# Designing a minibinder for a Virgibacillus glyoxalase superfamily protein

The target is a Glyoxalase/Bleomycin resistance protein/Dioxygenase superfamily protein from Virgibacillus.

Target sequence: MAFYYEKLDHVQLTAPKDEEQTAKAIYVHVLGFKEMNKPENLQKNGGIWLQSGDVHIHICVEEPFVPARKAHPAIYVKHLDELKQYLQDHDVAYLEDERWPNYKRFYVSDPFGNRLEFLEKS

Starting binder sequence: DEERWREFAELITEVMRESAEEFAKEYGVPPPELKARLSLKNGKYRVAVTVKNTDDDDDLVEKELRLVTALAERINRLLQ

All structures and binding outcomes here are predicted by computation, not measured in a laboratory.

## The binder's strands and second helix

Problem: Would you expect V49L, in the binder's second strand, to help it engage the target?

Solution: Yes, it is predicted to help. V49 only grazes target A93 and Y94, whereas L49 forms a backbone-to-backbone hydrogen bond with Y94, although binder N53 loses one with target E98. Since the new bond uses main-chain atoms, leucine may act by settling the strand against the target's own. V49L joins the parent sequence, the best design so far, on which further substitutions are made.

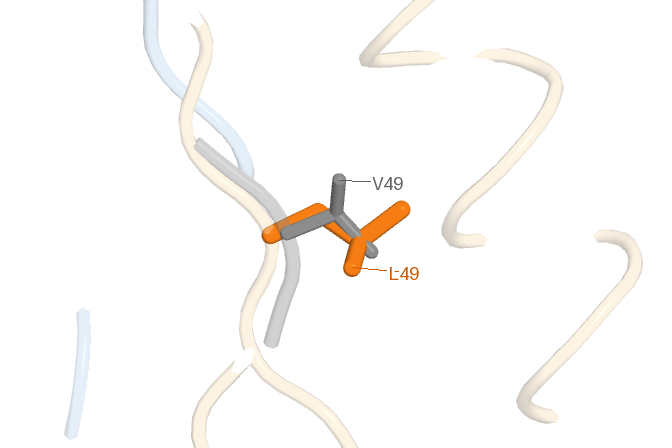
Close-up of V49L, with the old side chain gray and the new one orange; target residues, blue in close-ups, are too distant to appear here. Each close-up shows one of several predicted models, with close polar atoms joined by dashes; the text counts only contacts that most of the models share.

Problem: What is the expected outcome of R37Q with R66Q, relative to the parent sequence?

Solution: Predicted binding is comparable. In the binder's first strand, R37 forms a salt bridge with target D89, while Q37 merely brushes target Q85, Q88 and D89. Helix position 66 makes no lasting contact either way. The bridge seems dispensable, though new packing of binder E64 against target L95 could compensate. Neither substitution is kept.

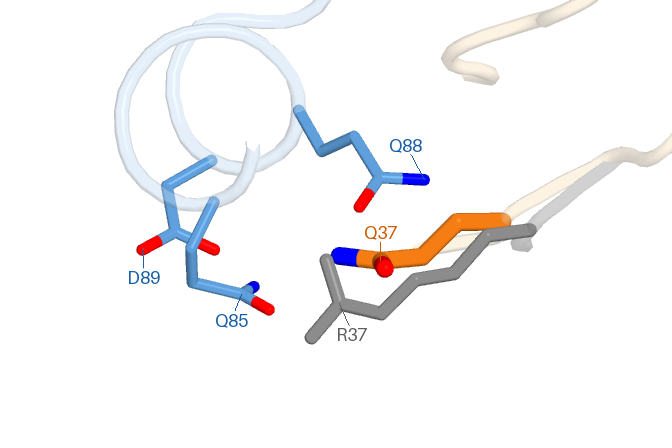
R37Q beside target Q85, Q88 and D89.

Problem: If a design with L65Q in the second helix were built, would it beat the parent sequence?

Solution: Probably not; it is predicted to fall far short. Binder L65 nestles among target L95, Y107, V108, S109 and R115, and with glutamine no reliable bound arrangement emerges. Burying a polar amide in this largely nonpolar patch is probably costly. L65 stays.

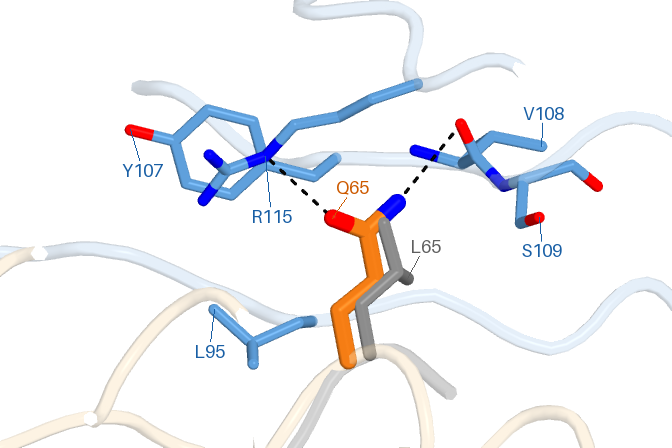
L65Q with target L95, Y107, V108, S109 and R115.

## The loop and the helix that follows it

Problem: After N53L, in the loop following the second strand, does the binder bind more or less avidly?

Solution: More avidly, by prediction. Both residues touch target L95 and share a backbone hydrogen bond with target E96, but leucine also rests against D97 and R99, where it may suit the hydrocarbon portions of those charged side chains. Binder D56, V61 and E64 gain packing against target R99, R115 and L95, respectively. N53L is carried forward.

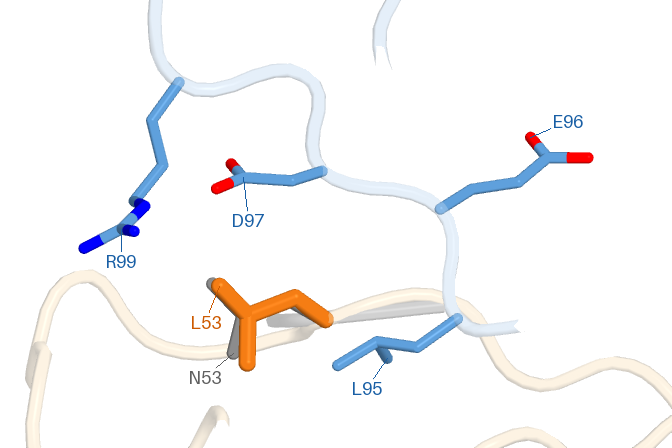
N53L with target L95, E96, D97 and R99.

Problem: What does the loop substitution D55S do to affinity?

Solution: It leaves predicted affinity about the same. Either side chain only skims target R99. Binder D56 and V61 lose packing against target R99 and L95, and binder D58 loses a salt bridge to target K70, all at no evident cost. D55S is not adopted.

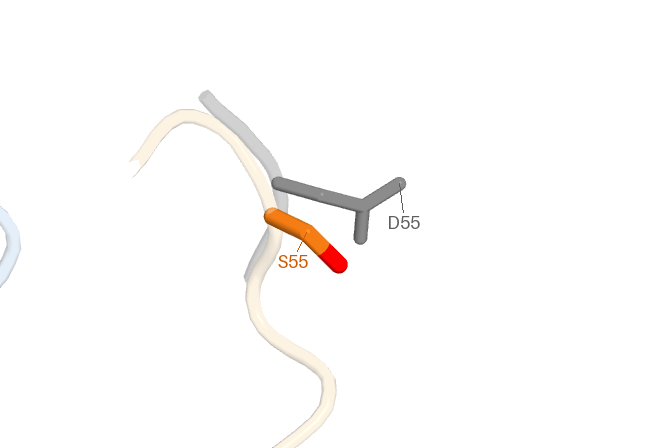
D55S, with no target residue near enough to draw.

Problem: How does V68I, in the second helix, compare with the parent sequence?

Solution: It is expected to underperform. Binder V68 rests on target A93, and the larger isoleucine also reaches Y94 and L95. Meanwhile, binder A48 shifts from target Q88 to D91. The extra bulk may nudge the binder out of its preferred seat, so wider contact need not mean a better fit. V68 stays.

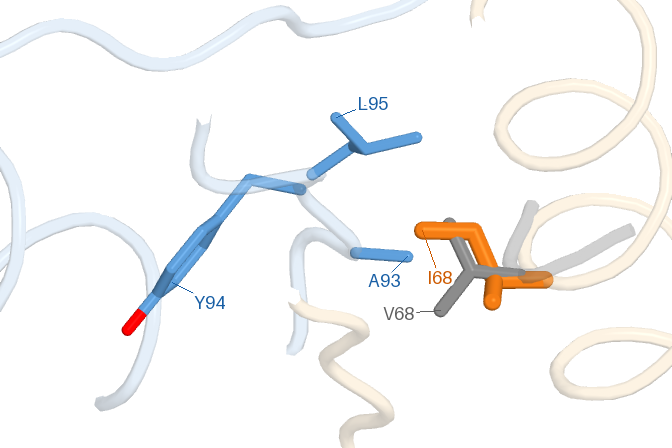
V68I with target A93, Y94 and L95.

Problem: Would you expect L53R together with D58R to help engagement?

Solution: No, the pair is predicted to hinder it severely. In the parent sequence, binder L53 lies against target L95, D97 and R99, and helix residue D58 forms salt bridges with target K70 and R99. The new design cannot be placed with confidence. Repulsion from those positive target residues is plausible, but this design cannot apportion blame. Both substitutions are dropped.

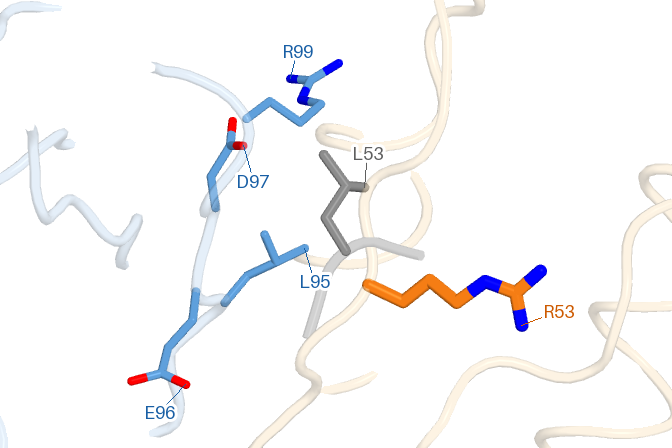
L53R, from the paired substitution, with target L95, E96, D97 and R99.

Problem: What binding outcome is expected from L53R alone?

Solution: Binding is predicted to be greatly impaired. R53 keeps the backbone bond to target E96 and the packing against L95 and D97, but puts a positive charge beside target R99. Binder D58 also loses its bridge to target K70, and binder V61 its contact with target L95. Those two losses were tolerated with D55S, so repulsion is the likelier cause. L53 stays.

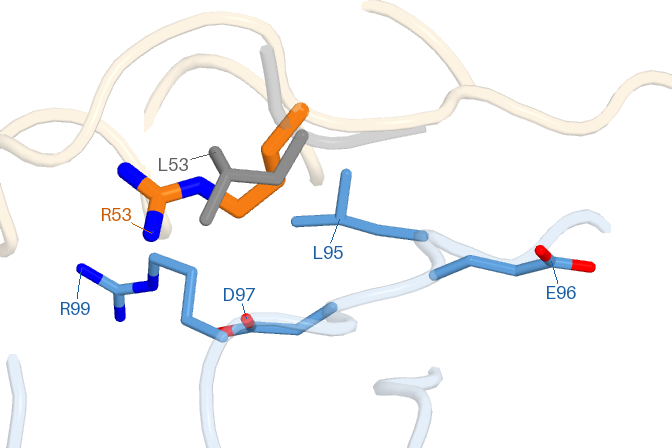
L53R alone, with target L95, E96, D97 and R99.

## Acidic side chains of the loop and helix

Problem: Would a design carrying E62A, in the second helix, beat the parent sequence?

Solution: Probably not; its modelled binding falls short. Binder E62 lies along target R69 and forms a salt bridge with it, while the short, neutral alanine scarcely reaches R69 or R115. Binder R37 gains a hydrogen bond to target Q88, and binder D56 loses packing against target R99. The missing charge pair is the simplest explanation, and E62 is retained.

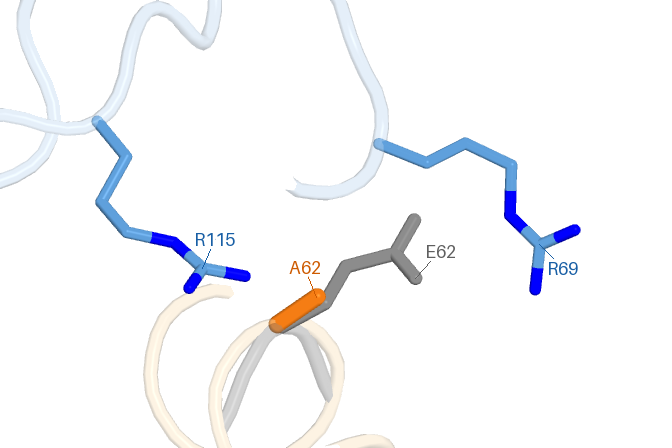
E62A with target R69 and R115.

Problem: After D57N and D59F, is binding more or less avid?

Solution: Far less avid, the prediction says. Binder loop position 57 hardly meets target R99 with either residue. In the helix, D59 forms a salt bridge with target K70, whereas F59 finds no stable partner. Binder V61 and E64 also leave target L95, while binder K41 and A48 pick up target D91. Losing the bridge may shift the binder, though neither substitution is tested alone. Neither is kept.

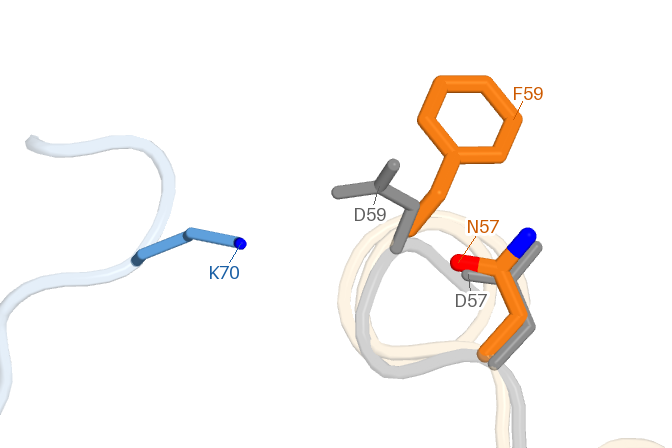
D59F and D57N with target K70.

Problem: What does D56Q, in the loop, do to affinity?

Solution: Computed affinity is essentially unchanged. Both residues lean on target R99 and hydrogen-bond to it through the backbone, an interaction that seems not to need a negative side chain. The parent sequence stands.

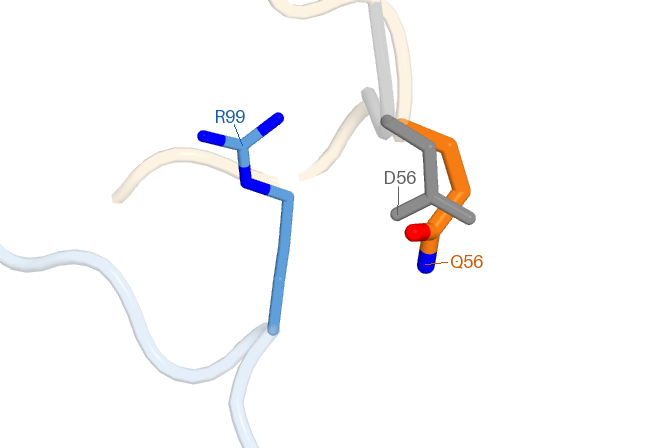
D56Q with target R99.

Problem: How does a design combining D57E and E62N fare against the parent sequence?

Solution: It is predicted to do worse. Binder position 57 remains at the fringe of target R99, while N62 gives up the packing and salt bridge with target R69. The resemblance to E62A suggests that losing this glutamate matters, although D57E could contribute. Both are set aside.

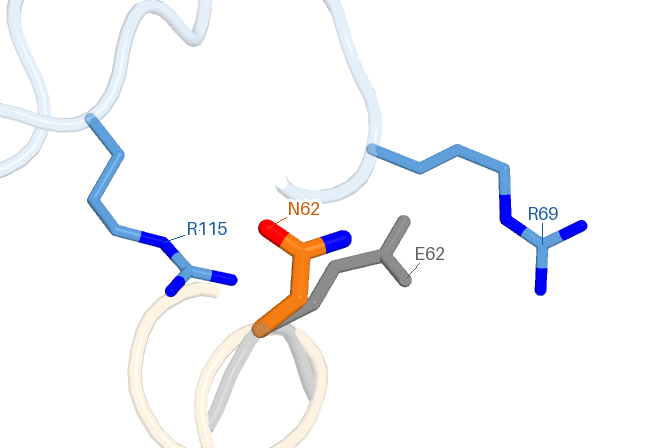
E62N with target R69 and R115.

## Along the second strand, loop and helix

Problem: Should R46Y with L65R help the binder engage the target?

Solution: No, the pair is expected to hinder engagement badly, and no trustworthy complex emerges. In the parent sequence, strand residue R46 touches target D91 and forms a salt bridge with it, and L65 fills the patch around target Y107. Tyrosine cannot supply that bridge, and arginine at 65 would bring positive charge near target R115. Either could hurt, and neither is kept.

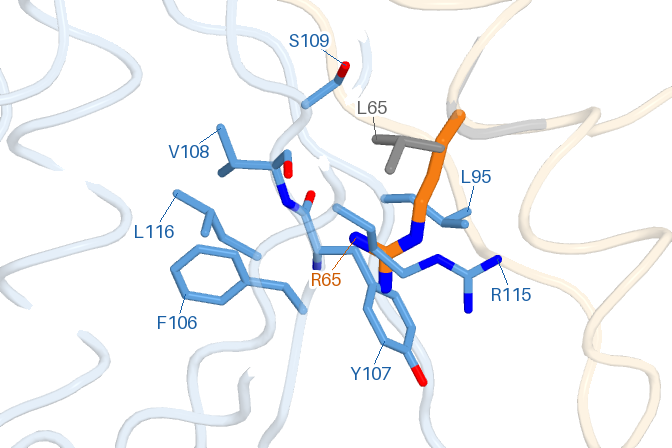
L65R laid onto the earlier design's pose, with target L95, Y107, V108, S109 and R115 among the residues drawn.

Problem: What outcome is expected from V47A in the second strand with A72S in the second helix?

Solution: Predicted binding improves. Binder position 47 has only glancing contact with target D91 before and after. Position 72 brushes target A93 as alanine, and both D91 and A93 as serine. These contacts do not explain the gain, and neither substitution can be credited alone. Both enter the parent sequence.

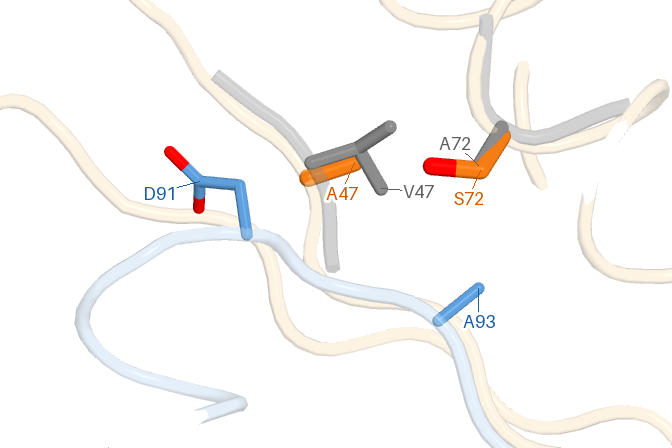
A72S and V47A with target D91 and A93.

Problem: If the L53F design were built, would it beat the parent sequence?

Solution: Probably not; they are predicted to be even. F53 keeps the backbone bond to target E96 and the packing against R99, and trades D97 for L95. Binder D56 loses its hydrogen bond to target R99, and binder E64 its contact with target L95. An aromatic ring seems acceptable here without offering an advantage, so L53 stays.

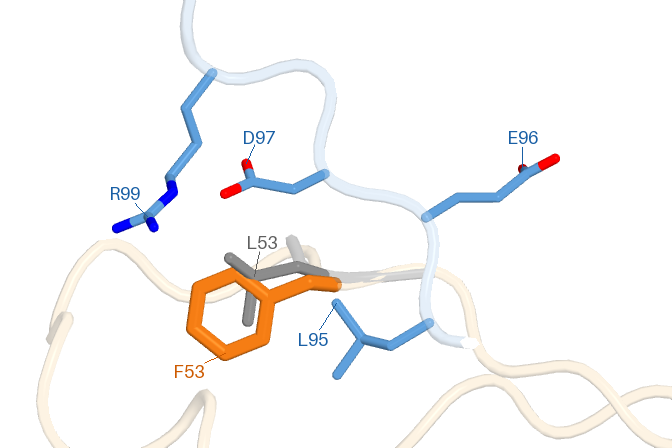
L53F with target L95, E96, D97 and R99.

Problem: After L53I, does the binder hold the target more or less avidly?

Solution: Less avidly, as modelled. Isoleucine preserves leucine's contacts with target E96, D97 and R99 and adds L95, but binder V61 loses its packing against target L95 and R115. Unlike leucine and phenylalanine, isoleucine branches next to the backbone, which may disturb how the loop and helix sit. L53I is not adopted.

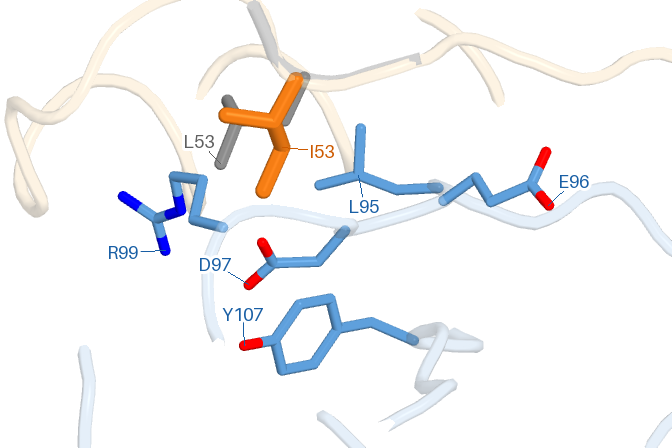
L53I with target L95, E96, D97, R99 and Y107.

Problem: What does L65V do to affinity?

Solution: It sharply lowers predicted affinity. Binder L65 spans target L95, Y107, V108, S109 and R115, whereas the valine design yields no dependable placement. Valine is nonpolar but shorter, and less suited to a helix. Together with L65Q, this suggests that the site needs both leucine's shape and its hydrophobicity. L65 remains.

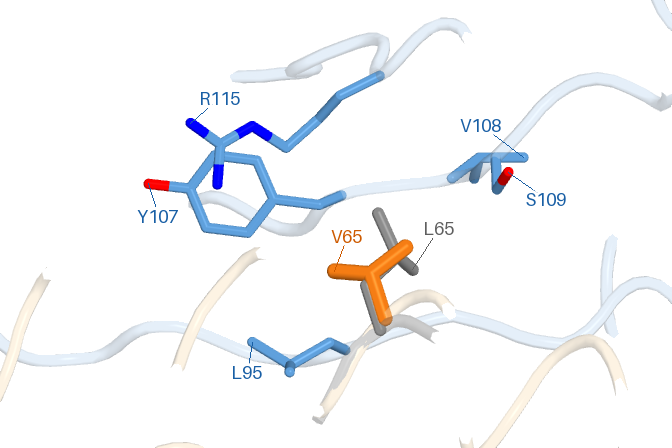
L65V with target L95, Y107, V108, S109 and R115.

## Charge pairs on the helix and first strand

Problem: How does D58Q compare with the parent sequence?

Solution: It is predicted to underperform by a wide margin. Binder D58 forms a salt bridge with target R99, which the neutral glutamine hardly touches. With no other contacts changing, that charge pair appears important. D58 stays.

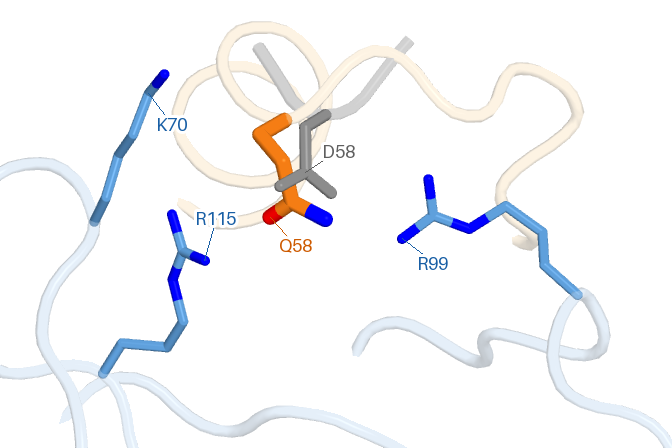
D58Q with target K70, R99 and R115.

Problem: Would you expect R37E with D59Q to help engagement?

Solution: No, the prediction is that they hinder it. Binder R37 rests on target Q88 and bridges to D89, while E37 only grazes Q88. Binder Q59 lacks the bridge that D59 makes with target K70. Losing the R37 bridge was tolerated earlier, which points toward position 59, but a negative charge near target D89 could also be costly. Neither substitution is kept.

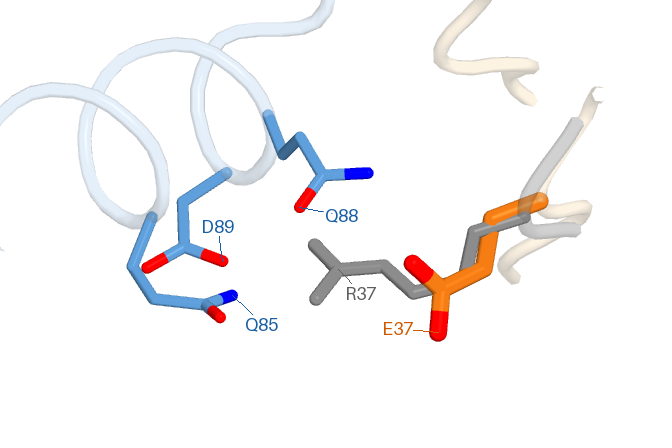
R37E with target Q85, Q88 and D89.

## The whole interface

The best design carries V47A, V49L, N53L and A72S. It is predicted to bind far better than the starting design, and its interface is modelled with confidence.

Final binder sequence: DEERWREFAELITEVMRESAEEFAKEYGVPPPELKARLSLKNGKYRAALTVKLTDDDDDLVEKELRLVTALSERINRLLQ

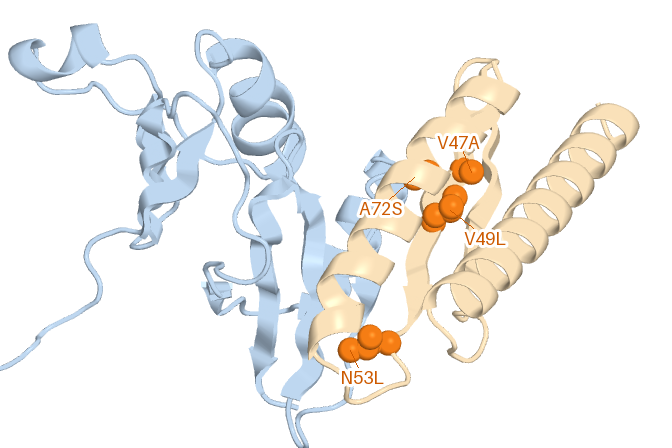
The final complex, with the target pale blue, the binder pale orange and side chains that differ from the start as orange spheres.

The predictions favor a binder that pairs its backbone with target Y94 and E96, here through L49, V51 and L53, and seats a helical leucine, L65, in the patch around target L95 and Y107. At binder position 53 they favor leucine or phenylalanine against target R99, and at 68 valine over isoleucine. Binder A47 and S72 are favored as a pair, for reasons the contacts leave open.

They also favor acidic side chains facing the target's basic ones: binder D58 with target R99, binder E62 with target R69 and, less certainly, binder D59 with target K70. Binder positions 55 and 56 appear more forgiving, as do 37 and 66 when both become glutamine. The changes to avoid, by these predictions, are a polar or shorter residue at 65, positive charge or branching next to the backbone at 53, and removal of the helix's salt-bridging acids.